Mutational series of a minibinder against an Anaerococcus S4 domain-containing protein

A phenylalanine that follows two consecutive aspartates marks the binding site on the target, an S4 domain-containing protein from Anaerococcus. The site also takes in a proline-containing loop and a helix bearing aliphatic and acidic side chains. The binder has 93 residues and meets this surface with its β-strands.

Target sequence: MEKIEFESEEIKLKDLLKATNIIPTGGLAKVIIKEEGVLLNGSPCFVAGKKLHKGDTVEFDDFSITIV

Starting design: EPILRSATLQFNSEKAMAVFFEFENGETVLVLIREDGDKYILKFYWKQASGKLVTGTRTYLKSELPLNKNNPEKIIEKVLKAARQFVEDYKNQ

The predicted pose of the binder on its target:
Amino acid sequence: MEKIEFESEEIKLKDLLKATNIIPTGGLAKVIIKEEGVLLNGSPCFVAGKKLHKGDTVEFDDFSITIV
Amino acid sequence: EPILRSATLQFNSEKAMAVFFEFENGETVLVLIREDGDKYILKFYWKQASGKLVTGTRTYLKSELPLNKNNPEKIIEKVLKAARQFVEDYKNQ
């Protein structure tokens, strides 16, 4: 599991995956989130526009991203 | 085999990288690559021209798919071959 800390007050899930260079475009991020989903704080999330805040943890593929 | 328009390699960590292929027919393939001991695990995300997403995972011994971080052009070449094989295998199911 590759751990990443990302500094932000607020960021949408699709924008997080782009900003961390895991998924190169917002359009692809949206499709992947909607069809495969991610784990948000241990629960499946399929909402590409989901707003994330400090303390949230997203797991996708072999990545664990914590908003700090 | 569609014509490659662009390829982008990104190193996400010491053990993870991503290669993104865009083809002239509008299709893309994202390949997420991680190291796991003596293996590379490749997760493919193929966005077809229709917008449909096809995914899959392939595991390679490092001896079968030697990737050298000091030669990114060769990494792109080898991963492109793997991505085209993934697409071809799916089409032949």

All structures and outcomes are computed predictions, and none has been confirmed by experiment. Each mutant is built on the running best, initially the starting design, and compared with it. Mutations always refer to the binder.

(1) The Q10→G + R34→H + L53→N variant is predicted to be severely impaired in binding. In the starting design, binder Q10 rests on target N21, binder R34 forms a salt bridge with target D62, and binder L53 covers target V31, I32 and E35. The mutant cannot be placed reliably, so its contacts are unknown. The starting design stays.

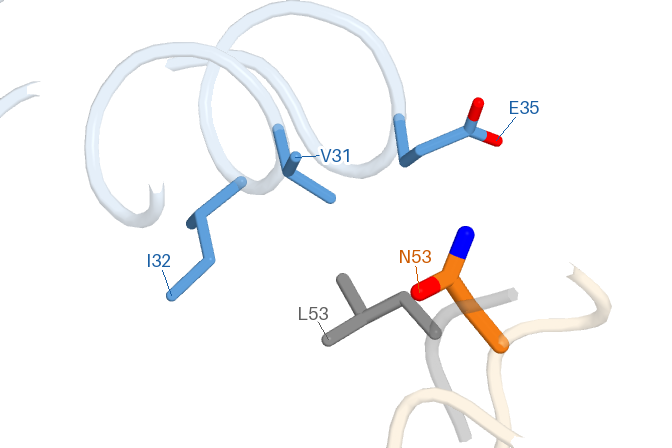
L53→N beside target V31, I32 and E35, with the old side chain gray, the new one orange and target residues blue. In every panel, a dashed line is a polar contact in that particular model; the discussion ignores those that don't recur across predictions.

(2) Carrying N12→I + S13→H + K47→L, the binder is expected to attach much more firmly. On strand 1, I12 gives up a hydrogen bond to the target backbone and lies against target N21, I22 and F63, while binder H13 keeps a hydrogen bond to target E2. On strand 4, L47 replaces a charged side chain beside target L28. Better nonpolar matching plausibly outweighs the loss of polar bonds to target E36. This mutant becomes the running best.

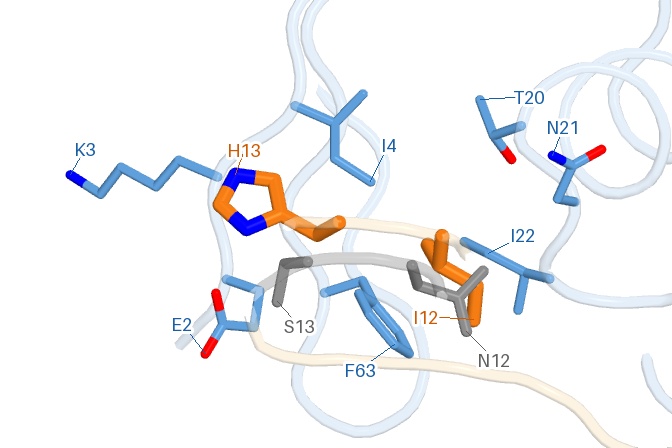
N12→I and S13→H with target E2, N21, I22 and F63.

(3) I12→Q + Y45→L + T55→H likely makes a far looser binder, as modelled. Binder Q12 holds none of the isoleucine's contacts, and binder L45 keeps target I32 but loses F60. Position 55, previously grazing target E36, has no lasting partner. Lost nonpolar contact probably explains the decline, and the mutations are dropped.

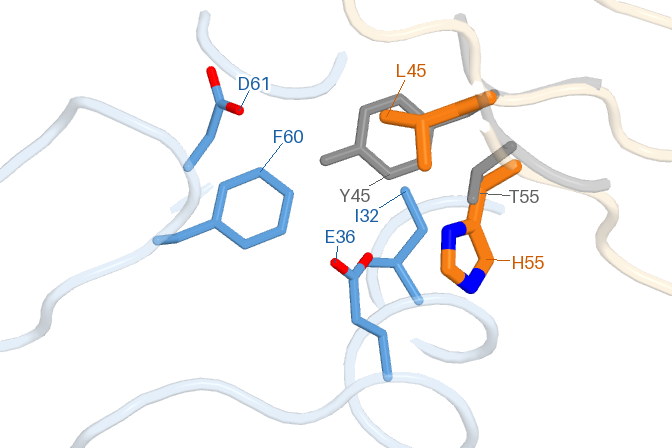
Y45→L and T55→H with target I32, E36, F60 and D61.

(4) I12→L + A16→H + K43→R is predicted to be affinity-enhancing. Binder L12 keeps the isoleucine's partners. On strand 2, where alanine met only target F63, H16 also reaches target E2 and hydrogen-bonds to D62. On strand 4, R43 forms a salt bridge with target E36, which lysine only brushed. These additions may outweigh the lost salt bridge of binder R34. All three mutations carry forward.

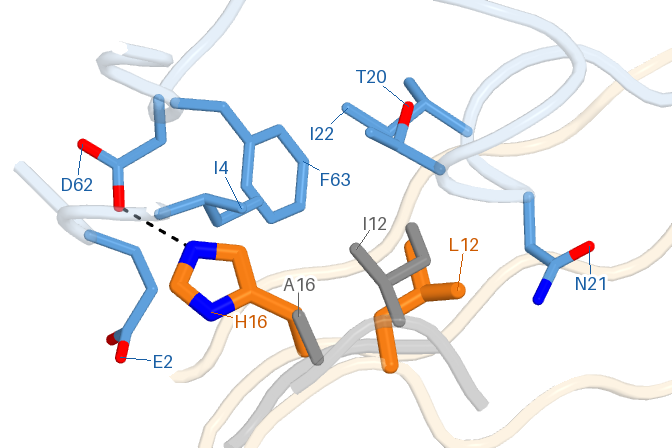
I12→L and A16→H with target E2, N21, I22, D62 and F63.

(5) In predicted binding, the L12→T + F20→L variant is impaired. Binder T12 retains target N21 but loses I22 and F63. On strand 2, phenylalanine spanned target P24, T25 and L28, whereas leucine reaches only the proline. Both smaller side chains appear to cover less nonpolar surface, and the running best stands.

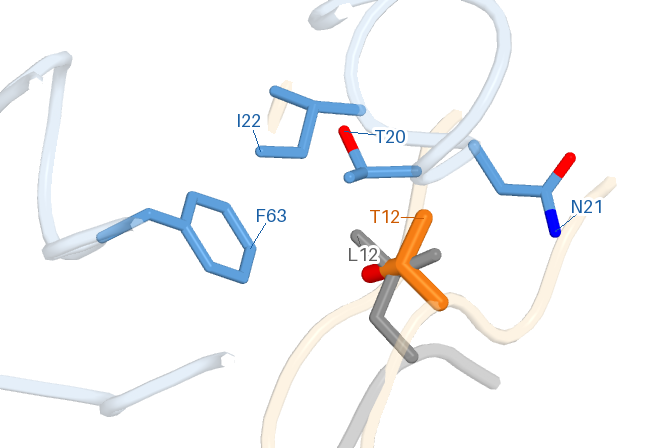
L12→T with target T20, N21, I22 and F63.

(6) With H13→E + F20→Q + R43→H, the binder is expected to attach far less firmly. Binder E13 brings a negative charge close to target E2, a probable repulsion. Binder Q20 touches only target P24, and binder H43 trades the salt bridge with target E36 for a hydrogen bond to D61. None is kept.

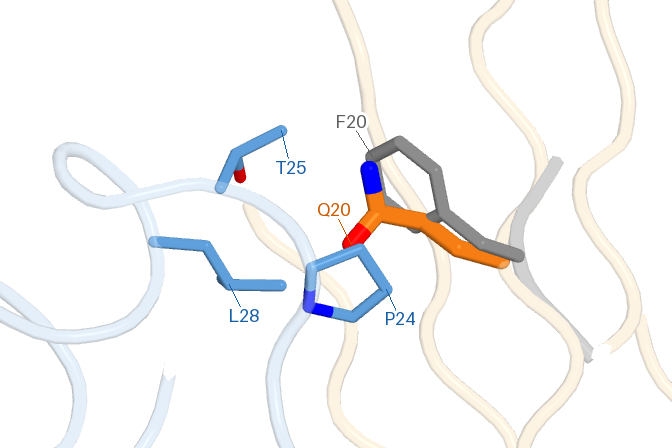
F20→Q with target P24, T25 and L28.

(7) G56→A + K78→I is computed to leave the binder neither appreciably tighter nor looser. Position 56 on strand 5 and position 78 on the binder's helix make no sustained target contact before or after, which fits the result. The running best is unchanged.

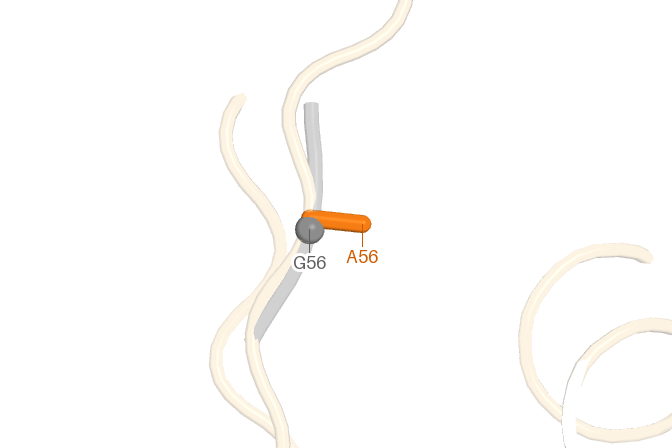
G56→A, with no target residue near enough to be drawn.

(8) The prediction for F20→P + L47→Y + L53→V is strongly affinity-reducing. The original side chains together cover target P24 and T25 and the helix face from L28 to E35. No dependable complex emerges, so new contacts cannot explain the result, although proline generally disrupts strand hydrogen bonding. The mutant is set aside.

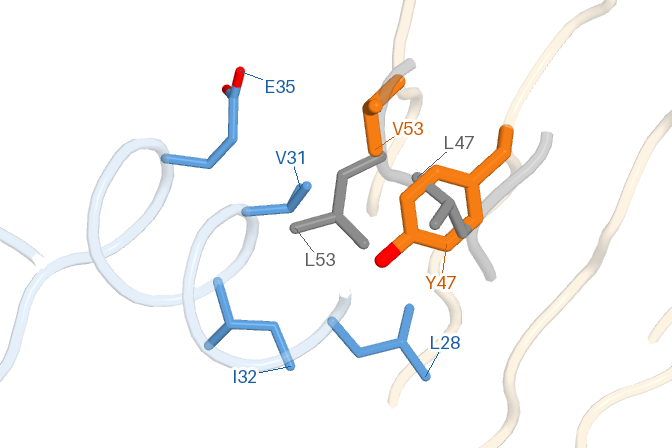
L53→V and L47→Y with target L28, V31, I32 and E35.

(9) Modelled binding of the H13→I + L30→Y + L53→F variant is impaired. Binder I13 and F53 keep their predecessors' partners, and Y30 on strand 3 adds a hydrogen bond to the backbone of target I22. However, binder L12 loses target I22 and F63, and binder F20 loses target L28. The larger rings may displace neighbouring contacts. The running best holds.

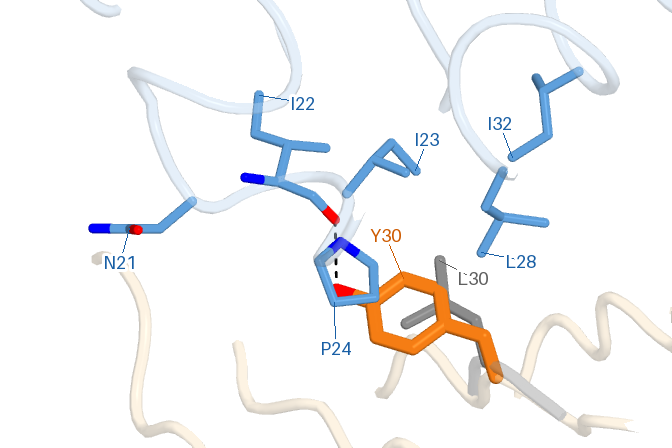
L30→Y with target I22, I23, P24 and L28.

(10) Carrying H13→R + Y45→I, the binder is predicted to attach about as firmly as before. Binder R13 gains a salt bridge with target E2 and a hydrogen bond to the backbone of target K3. Binder I45 keeps target I32 but gives up E36 and F60. A gain may offset a loss, or both changes may be mild. Neither carries forward.

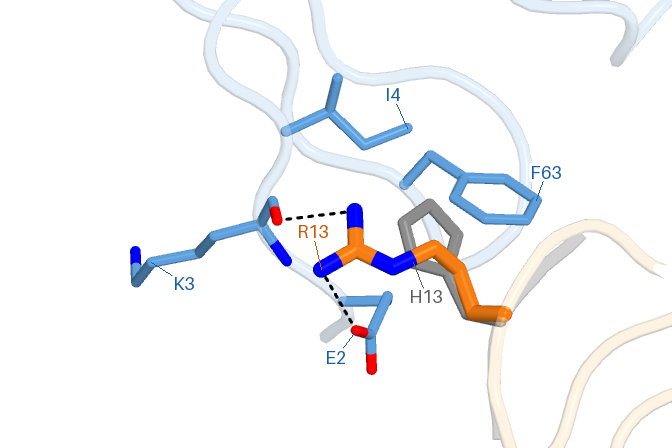
H13→R with target E2, K3, I4 and F63.

(11) L12→R + F20→S + L53→A is expected to give a much looser binder. Binder R12 hydrogen-bonds to target N21 but leaves I22 and F63. Binder S20 has no stable partner, and binder A53 retains only target E35. New polar bonds seem unable to replace so much hydrophobic contact, and the mutant is dropped.

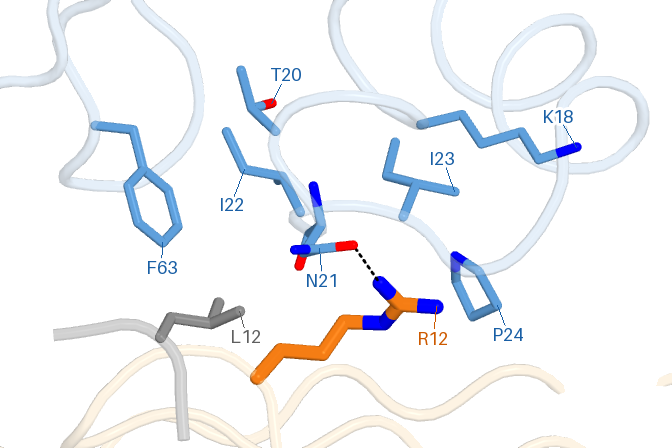
L12→R with target N21, I22, P24 and F63.

(12) L32→V + R34→K + R43→F is computed to be sharply affinity-reducing. On strand 3, L32 lay against target I22, F60 and D61, whereas the shorter valine hardly reaches the surface. Binder K34 forms a salt bridge with target D62, but binder F43 cannot supply the one to target E36. The losses presumably dominate, and the running best stays.

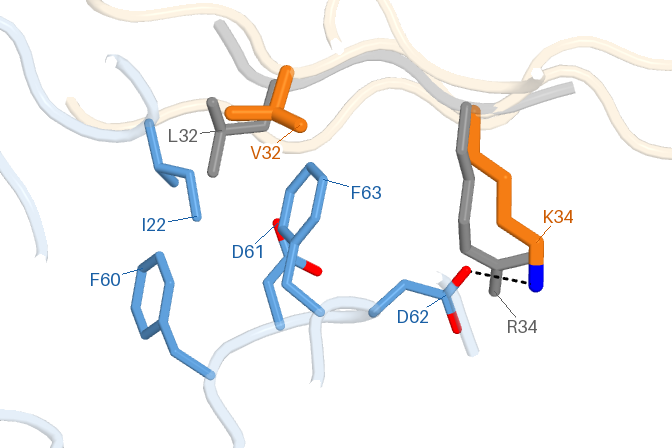
L32→V and R34→K with target I22, F60, D61 and D62.

(13) Binding of the R34→N + Y45→N + L53→W variant is predicted to be greatly impaired. The mutations replace the side chains that meet target D62, F60 and much of the target helix. With no trustworthy placement of the mutant, the cause remains unresolved. It is not retained.

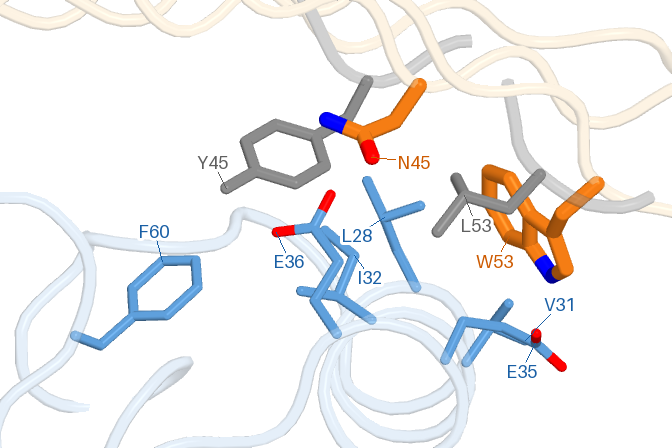
L53→W and Y45→N with target V31, I32, E35, E36 and F60.

(14) With F20→Y + L30→A + L32→V, the binder is expected to hold the target far less firmly. The original residues cover the target stretch from I22 to T25, along with L28, F60 and D61. Shortening both leucines could hollow out this patch, but the bound arrangement is too uncertain to confirm that. The running best stands.

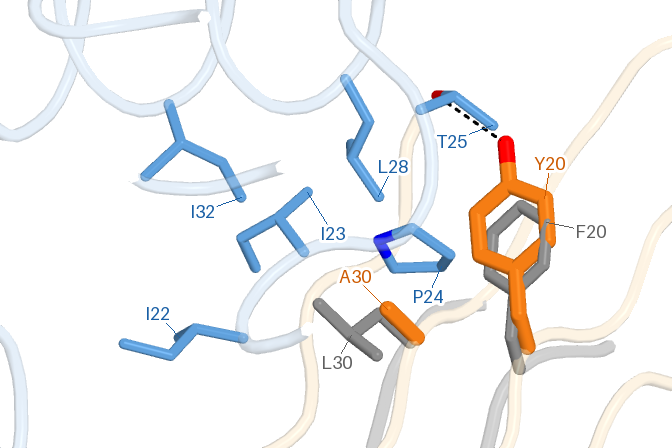
F20→Y and L30→A with target I23, P24, T25 and L28.

(15) L30→V + Y45→K makes a much looser binder in the prediction. Binder V30 loses target I23. Binder K45 still meets target I32 and F60 and forms salt bridges with E36 and D61, yet binder L32 comes away from target F60 and D61. Extra charge pairs apparently fail to compensate for poorer central packing. Both mutations are discarded.

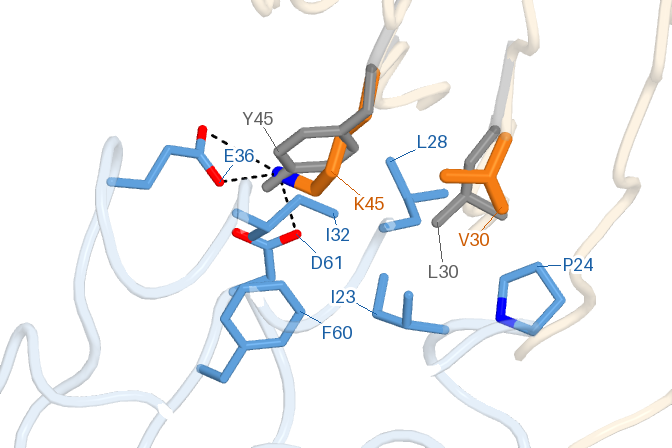
Y45→K and L30→V with target I23, I32, E36, F60 and D61.

(16) A18→L + L32→M + R34→K is modelled as strongly affinity-reducing. Binder L18 gains target I22, binder M32 exchanges that residue for target F63, and binder K34 pairs with target D62. These contacts do not explain so large a decline. Crowding is possible, since binder F20, L30 and Y45 lose interactions with target L28, I23 and E36, respectively. The running best is kept.

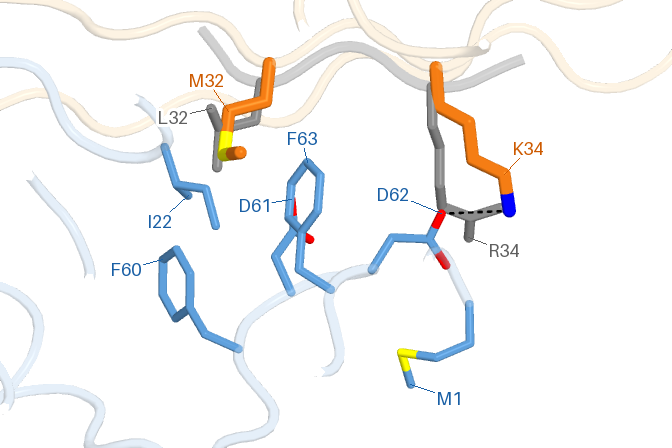
L32→M and R34→K with target I22, F60, D62 and F63.

(17) In computed binding, the F20→L + R34→F + R43→N variant is heavily impaired. Binder L20 again reaches only target P24, and binder F34 sits on target D62 without a complementary charge. Binder N43 and Y45 both bond to target D61 in place of E36. Reduced loop coverage and lost positive charge may both contribute. The mutant is dropped.

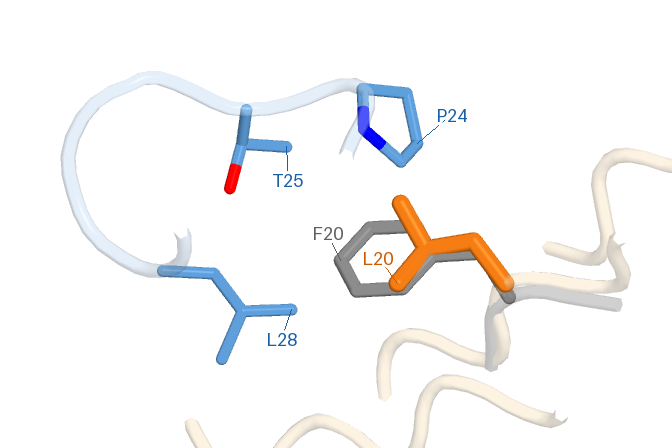
F20→L with target P24, T25 and L28.

(18) Carrying H13→S + A18→N, the binder is predicted to attach more firmly. On strand 2, where alanine only skimmed the target loop, N18 hydrogen-bonds to the backbone of target N21 and I22. Binder S13 keeps target E2 but loses I4 and F63. The new hydrogen bonds offer a plausible explanation, although neither mutation is tested alone. This mutant becomes the running best.

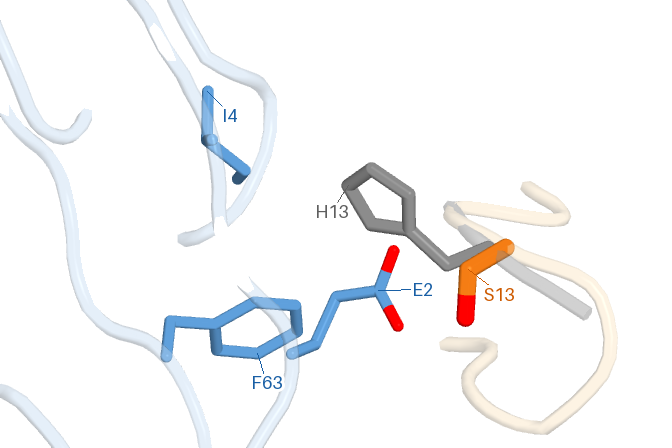
H13→S with target E2, I4 and F63.

Mutant 18 is the best design overall, with a confidently modelled interface and far better predicted binding than the start. It carries N12→L + A16→H + A18→N + K43→R + K47→L, with position 13 back at serine.

Final sequence: EPILRSATLQFLSEKHMNVFFEFENGETVLVLIREDGDKYILRFYWLQASGKLVTGTRTYLKSELPLNKNNPEKIIEKVLKAARQFVEDYKNQ

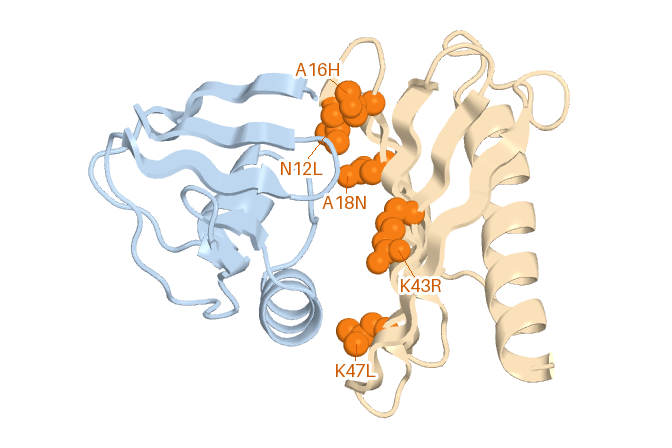
The whole final complex, with the target pale blue, the binder pale orange and side chains that differ from the start as orange spheres.

Because every mutant combines mutations, preferences at single positions are inferences. The predictions favor a continuous hydrophobic face: binder L12 against target F63, binder F20 and L30 around target P24, binder L32 against target I22 and F60, and binder Y45, L47 and L53 along the target helix. Isoleucine also serves at position 12, and is tolerated at 45 alongside R13.

Around that face, they favor polar side chains with specific partners: binder N18 for the target loop backbone, binder H16 and R34 beside target D62, and binder R43 for target E36. Position 13 accepts serine, histidine or arginine. They disfavor an acid beside target E2, polar residues at binder position 12, replacement of binder F20, loss of arginine at 34 or 43, and smaller or bulkier substitutes for the leucines at 30, 32 and 53. Designs that preserve this packing generally fare better in the predictions than those that trade it for extra salt bridges.